Shaping a nanobody against a Sphingopyxis adhesin-like protein

The starting design is a nanobody that meets the strands and neighbouring loops of a surface-adhesin protein E-like domain-containing protein from Sphingopyxis sp. YR583.

Target sequence: MKLMLLAAAAVALVPSAASAREWVVIGNDEHGWRWQMDRQADRLEGDHVYVWARSDLPPGATKVYSPSNWYFKIDCRHGTIRALRMIVYDKASGRQLEERSNPDDVGGADMAEPKSGSIHETIVGHRCYNPDF

Starting nanobody: QVQLVESGGGSVQAGGSLRLSCAASGVISNIYVMGWFRQAPGKQREFVAAIFVRYGDEYYADSVKGRFTITRDNAKNTMYLQMDSLKPEDTAVYYCNALVLTSSLEFESYWGQGTQVTVSS

A model of the two together, with the target as the first chain:
């Protein structure tokens, strides 16, 4: 009875980077909050692009939280956007304090054109229409 | 819909104090942040101070830090701005602001009509 030993070659796996975020300042909203957006899309699915952004308190604020993290679904063909998640973290511990979520309805009926002059318009502009982004 | 009514504006000499009030009414359960902005003639509206309704954290513009204090009375749905050590540069119309976080995860901004603060030398 011949025992065949299959030597599995151990391939050294480079750890897949959880997407290394490259935060780009994209401006302030009408309330003076500073916004950043991840240069890299998190996910592409059909006509939808999914991106992380974050909002931070105005300069000079004393705060106990990390910037709020936002997850957006964008349709670059129609120039529409929807917020899917907002997450608040405790700055000191890194614990999640709060999350608010919408279902990801892939039908697209929940998507809207951003209000003119809003930060959402800027996010869509950078993701969809800025060749240097 | 949120309605905001400011009060407590007026004239004061430099070094004096004023306390502004902002009463919120209407559909107020989803107010996320309340704050104060101000606008001097010919200038853009600028941030002054805000308070997170749920978390109670306060934040201030550098120009008012240490002189102004924001507070909120949850039972009365009223926000206050205590303004001490007032300077002529603080002269402006002061606006109450509320940010409502909607069920679609968008902020809607509501503004009061403003109250005048005048600080004379």
């Amino acid at each position: 009875m011949k025992l065949m030993l299959l030597a599995a070659a151990a391939v050294a796996l480079v750890p897949s980077a959880a997407s290394a975020r490259e935060w780009v300042v994209i401006g302030n909203d009408e309330h003076g909050w500073r916004w950043q957006m991840d240069r890299q899309a998190d996910r592409l699915e059909g006509d939808h692009v999914y991106v992380w952004a974050r909002s931070d308190l105005p300069p000079g604020a004393t705060k106990v939280y990390s910037p709020s993290n936002w997850y957006f679904k964008i349709d670059c063909r129609h120039g529409t956007i929807r917020a899917l998640r907002m997450i608040v973290y405790d700055k000191a511990s890194g614990r999640q304090l709060e999350e608010r979520s919408n279902p990801d309805d892939v039908g697209g009926a929940d998507m809207a054109e951003p209000k003119s002059g809003s930060i959402h318009e800027t996010i869509v502009g950078h993701r969809c229409y800025n060749p240097d982004f | 819909q949120v309605q905001l009514v400011e009060s407590g504006g007026g004239s004061v000499q430099a070094g004096g104090s004023l306390r502004l009030s902002c009463a919120a009414s209407g559909v107020i359960s989803n107010i996320y942040v309340m704050g104060w902005f101000r606008q001097a003639p010919g200038k853009q509206r600028e941030f002054v101070a805000a308070i997170f309704v749920r978390y109670g954290d306060e934040y201030y513009a550098d120009s008012v830090k240490g002189r102004f204090t924001i507070t909120r009375d949850n039972a009365k749905n009223t926000m206050y701005l205590q303004m001490d050590s007032l300077k002529p540069e603080d002269t402006a119309v002061y606006y109450c602001n509320a940010l409502v976080l909607t069920s679609s995860l968008e902020f809607e901004s509501y503004w009061g009509q403003g109250t005048q603060v005048t600080v004379s030398s």

Numbering runs sequentially along each chain, not by an antibody scheme. All structures and binding outcomes here come from computation, not experiment.

The nanobody's CDR1 rests on target W33 and M86. CDR2 lies against target L57 and Y65 and makes polar contacts with E98, while CDR3 stretches from target H31 across W70 to N102. This is the first working design.

1. Problem: Binder Y55 hydrogen-bonds to target E98, and binder S109 grazes target E30 and H31. What do Y55F and S109H do together? Solution: The variant is predicted to bind far worse and has no reliable pose. Phenylalanine lacks the hydroxyl that reaches E98, a plausible cost, though the histidine may contribute.

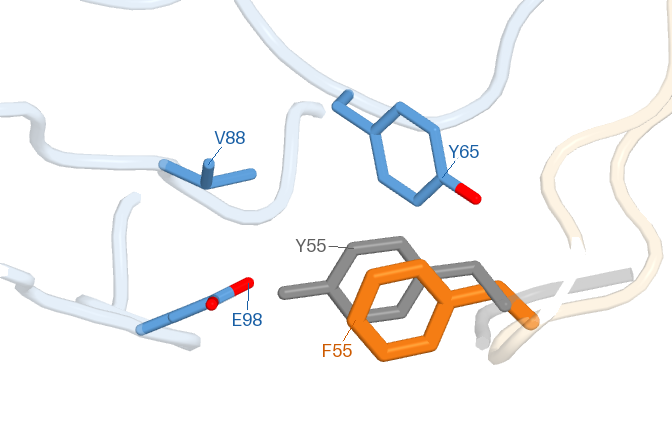
Y55F, overlaid on the earlier pose near target Y65, V88 and E98, with the old side chain gray, the new one orange and target residues blue. Each close-up shows one of several predicted models, with close polar atoms joined by dashes; some don't hold up in repeat predictions, and the text doesn't count them.

2. Problem: Binder E106 has no lasting target contact, and S109 only brushes target E30 and H31. How do E106T and S109D fare? Solution: The pair is computed to be favorable and enters the working design. T106 also makes no lasting contact, while D109 hydrogen-bonds to target H31. That bond may outweigh the nearby negative charge of E30 and binder L101's lost contact with target M86.

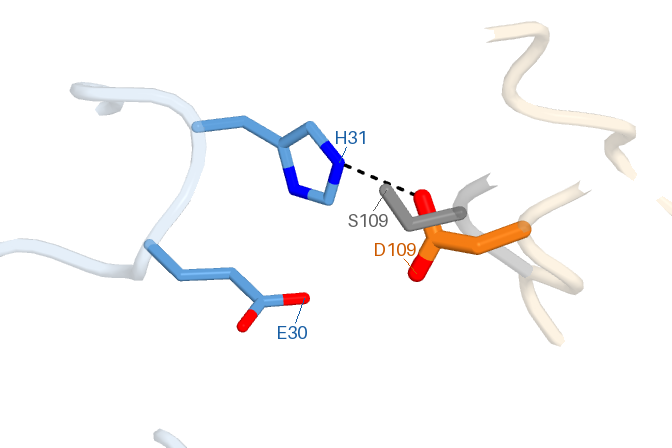
S109D beside target E30 and H31.

3. Problem: Binder Y32 touches target W33 and M86, while binder L105 nestles between target A83–R85 and R100–N102. What follows from Y32F and L105F? Solution: Predicted binding is much worse, with no dependable pose. A rigid ring may not suit leucine's niche, but the missing hydroxyl could also matter.

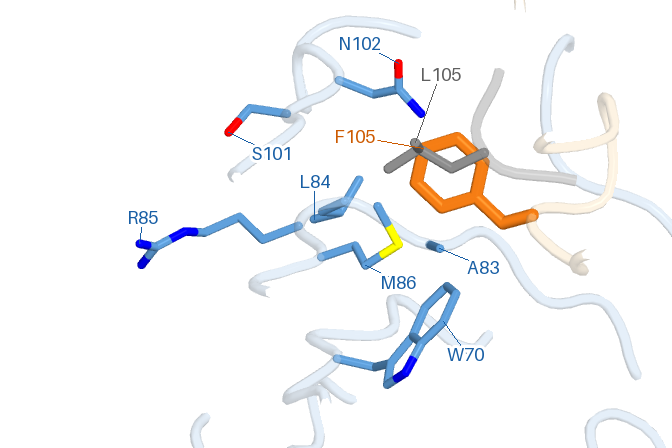
L105F among target W70, A83–M86, S101 and N102.

4. Problem: Binder Y55 lies against target Y65, V88 and L97 and bonds to E98, while binder F107 rests on target W33 and W70. What about Y55D with F107P? Solution: These changes are computed to be strongly unfavorable, leaving the pose uncertain. Both remove aromatic surface, and aspartate might repel E98.

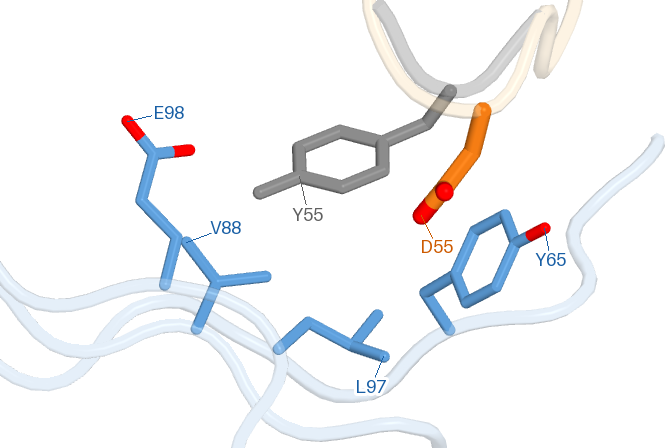
Y55D, overlaid on the earlier pose near target Y65, V88, L97 and E98.

5. Problem: Binder D57 contacts target L57, K63 and Y65 and hydrogen-bonds to the V64 backbone. With binder L105 in its niche, what do D57N and L105V bring? Solution: The variant is predicted to bind far worse, and its placement is unclear. Valine shortens the reach of position 105 and asparagine removes a charge, so either could be responsible.

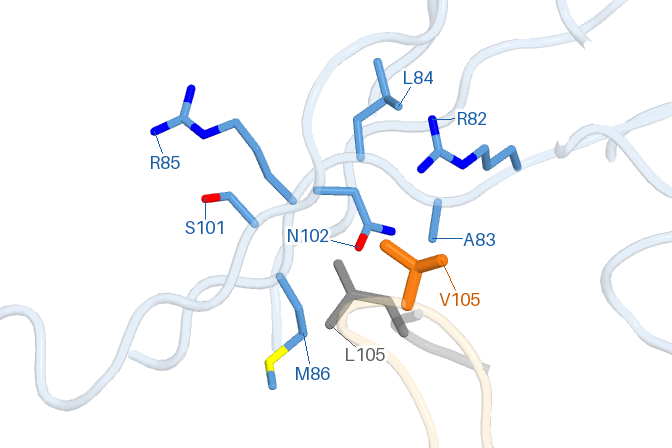
L105V, overlaid on the earlier pose near target R82–M86, S101 and N102.

6. Problem: Binder S104 bonds through its backbone to target N102, and binder D109 bonds to target H31 near E30. How do S104T and D109F compare? Solution: They are computed to be highly unfavorable, and no trustworthy pose emerges. Phenylalanine cannot keep aspartate's hydrogen bond, which may explain part of the loss.

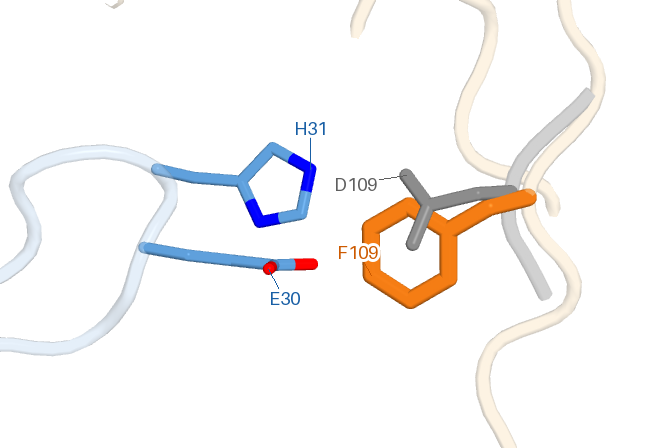
D109F, overlaid on the earlier pose near target E30 and H31.

7. Problem: Binder D57 sits along target K63–Y65, and binder L105 against target A83–R85 and R100–N102. What happens with D57W and L105I? Solution: Binding is predicted to be much worse, without a convincing pose. Tryptophan adds considerable bulk, while isoleucine branches closer to the backbone than leucine and may fit differently.

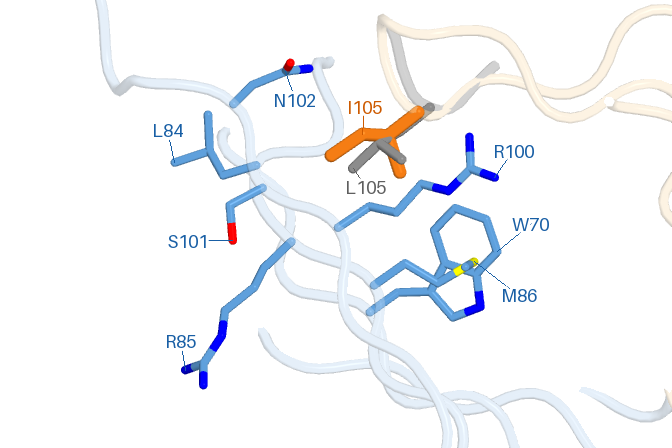
L105I among target W70, L84–M86 and R100–N102.

8. Problem: Binder S103 only skims target N102, which L105 also contacts. What if L105I is paired with S103D? Solution: This variant too is predicted to bind far worse and lacks a settled pose. Isoleucine's recurrence suggests that shape matters at 105, although it is never tested alone.

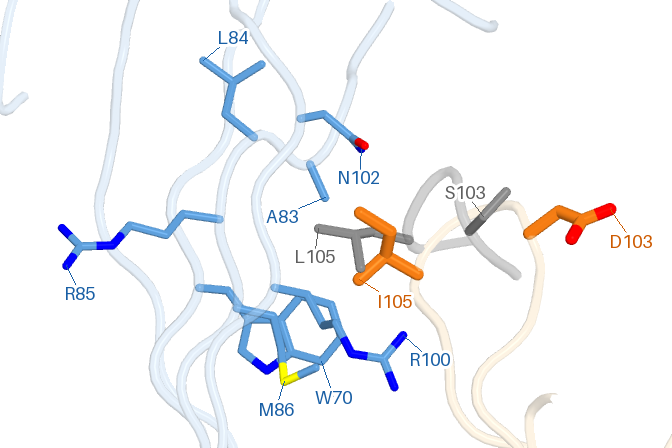
L105I and S103D near target W70, A83–M86, R100 and N102.

9. Problem: Binder Y55 and D57 both touch target Y65 and hydrogen-bond to target E98 and the V64 backbone, respectively. Where do Y55L and D57T lead? Solution: The pair is computed to be unfavorable. T57 keeps its packing, but L55 touches only target Y65 and both hydrogen bonds vanish. Nonpolar contact alone seems insufficient here.

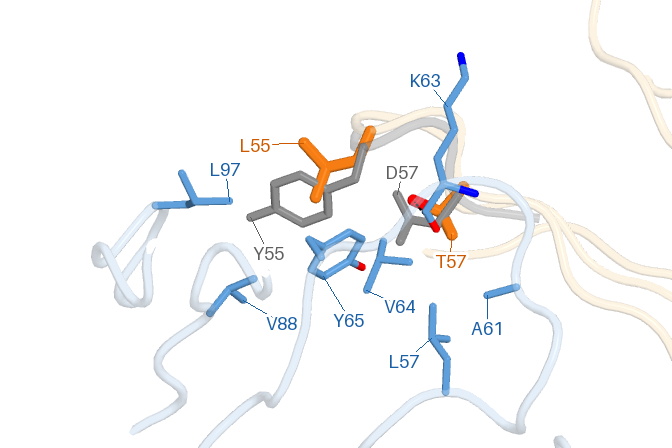
Y55L and D57T near target L57, A61, K63–Y65, V88 and L97.

10. Problem: Binder Y32 leans on target W33 and M86, and binder F107 on target W33 and W70. What is the effect of Y32T and F107L? Solution: Predicted binding is far worse. The nanobody shifts, with T32 meeting target E98 and L107 keeping only W70. Binder D57 gains a salt bridge to target R95, but binder F52 leaves target W33 and L57. The two rings probably help hold the original seating.

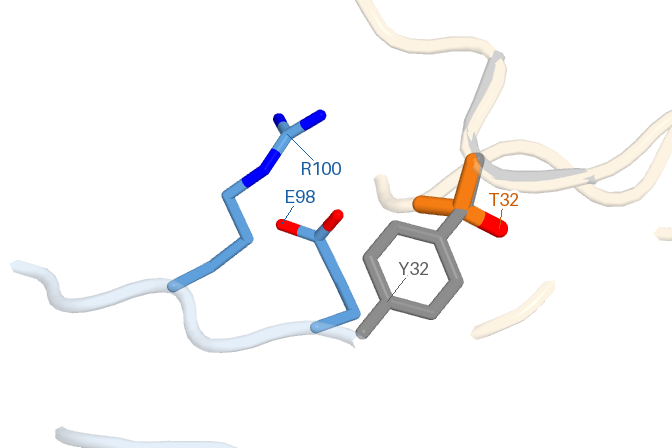
Y32T near target E98 and R100, with the old binder overlaid on the new pose.

11. Problem: The backbones of binder E58 and S104 hydrogen-bond to target T62 and N102, respectively. What do E58S and S104R offer? Solution: The variant is predicted to bind better and becomes the working design. Both bonds persist, S58 adds another to T62, and R104 forms a salt bridge with target D110. Charge pairing may help, though the serine could share the credit.

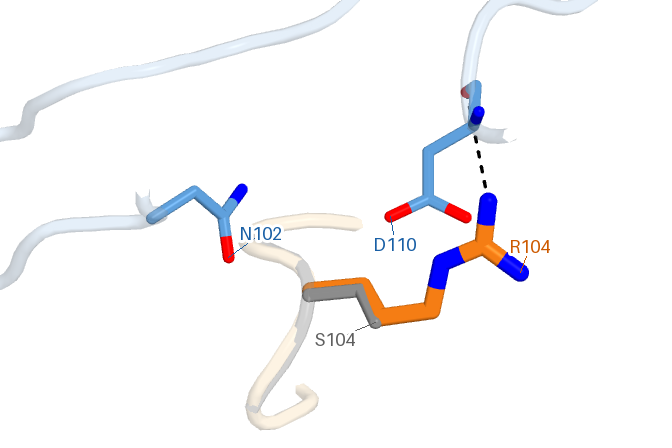
S104R with target N102 and D110.

12. Problem: Binder Y59 hydrogen-bonds to target W33 and the H31 backbone and touches L57, P58 and A61, while binder L101 contacts target R100. How do Y59W and L101F perform? Solution: They are computed to be favorable, and the working design takes both. W59 gives up the W33 bond but keeps the H31 bond and covers target G32, W33, L57 and P58. F101 extends to target W70 and M86. Binder Y32 gains a hydrogen bond to target E98, while binder D57 loses its bond to V64. The larger rings likely fill the interface more fully.

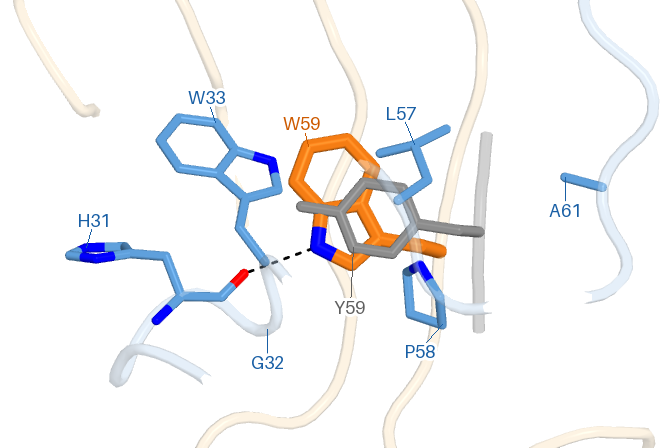
Y59W against target H31–W33, L57, P58 and A61.

13. Problem: Binder R54 forms a salt bridge with target E98 and bonds to the L97 backbone, close to positive R100. Binder Y55 also bonds to E98. What comes of R54F and Y55R? Solution: The variant is predicted to bind much worse. F54 makes no steady contact, and R55 touches only target Y65. Moving the arginine along evidently fails to restore the E98 pairing.

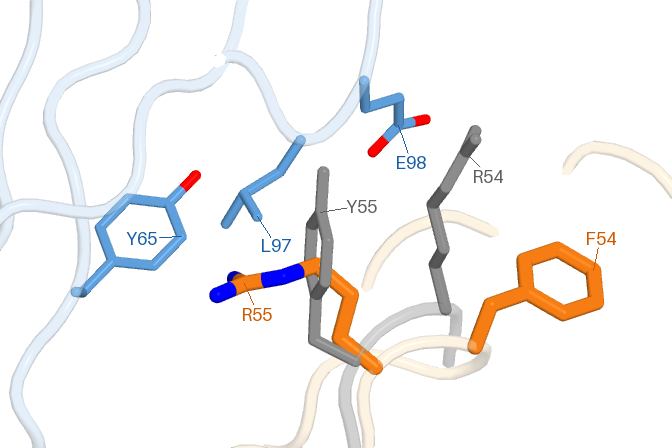
R54F and Y55R near target Y65, L97 and E98, with the old binder overlaid on the new pose.

14. Problem: Binder Y32 now hydrogen-bonds to target E98, and binder L99 lies on target H31 and W33. How are Y32F and L99M received? Solution: The combination is computed to be strongly unfavorable. M99 keeps leucine's partners, whereas F32 leaves E98 for target W33 and M86. The lost hydroxyl is the likelier cause, though neither change is isolated.

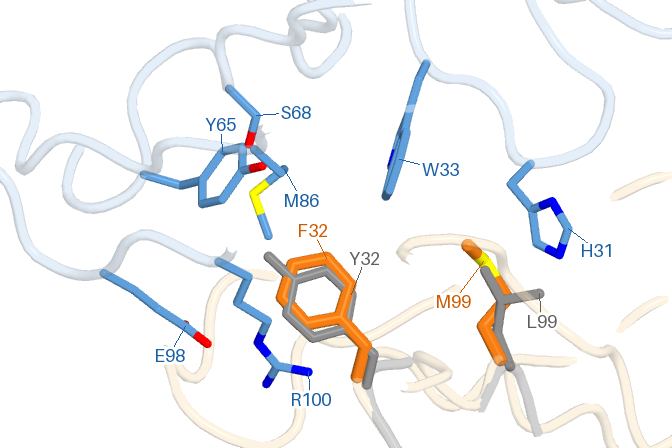
Y32F and L99M near target H31, W33, Y65, S68, M86, E98 and R100.

15. Problem: Binder R54 engages target L97 and E98, and binder L105 bridges target A83–R85 and R100–N102. What results from R54K and L105Y? Solution: Binding is predicted to be far worse. K54 keeps the salt bridge but loses the L97 bond. Y105 bonds to the target S101 backbone yet abandons A83–R85, and binder Y32 leaves E98. The new bond apparently cannot repay these losses.

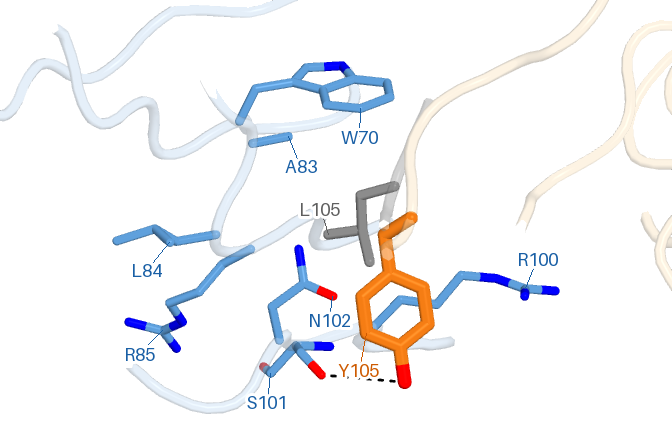
L105Y near target W70, A83–R85 and R100–N102.

The best design is variant 12, carrying E58S, Y59W, L101F, S104R, E106T and S109D. It is predicted to bind far better than the start, with a confidently modelled interface.

Final nanobody: QVQLVESGGGSVQAGGSLRLSCAASGVISNIYVMGWFRQAPGKQREFVAAIFVRYGDSWYADSVKGRFTITRDNAKNTMYLQMDSLKPEDTAVYYCNALVFTSRLTFEDYWGQGTQVTVSS

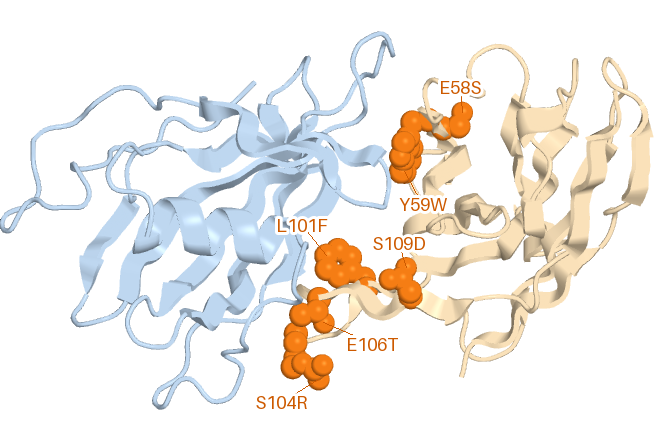
The final complex, with the target pale blue, the binder pale orange and side chains that differ from the start as orange spheres.

What does this target want? Since changes come in pairs, preferences at single positions remain inferences. The predictions favor hydrogen-bond donors around target E98, supplied by binder Y32, R54 and Y55. They favor aromatic rings at binder 59, 101 and 107 over the surface around target W33, L57, W70 and M86, and leucine at 105 between target A83–R85 and R100–N102. At the edges, they favor binder D57 by target Y65, D109 by H31 and R104 by D110, although that last contact appears as packing rather than a salt bridge in the final model. They discourage removing the tyrosine hydroxyls at 32 and 55, shrinking F107, or replacing R54 or L105, even with close chemical relatives.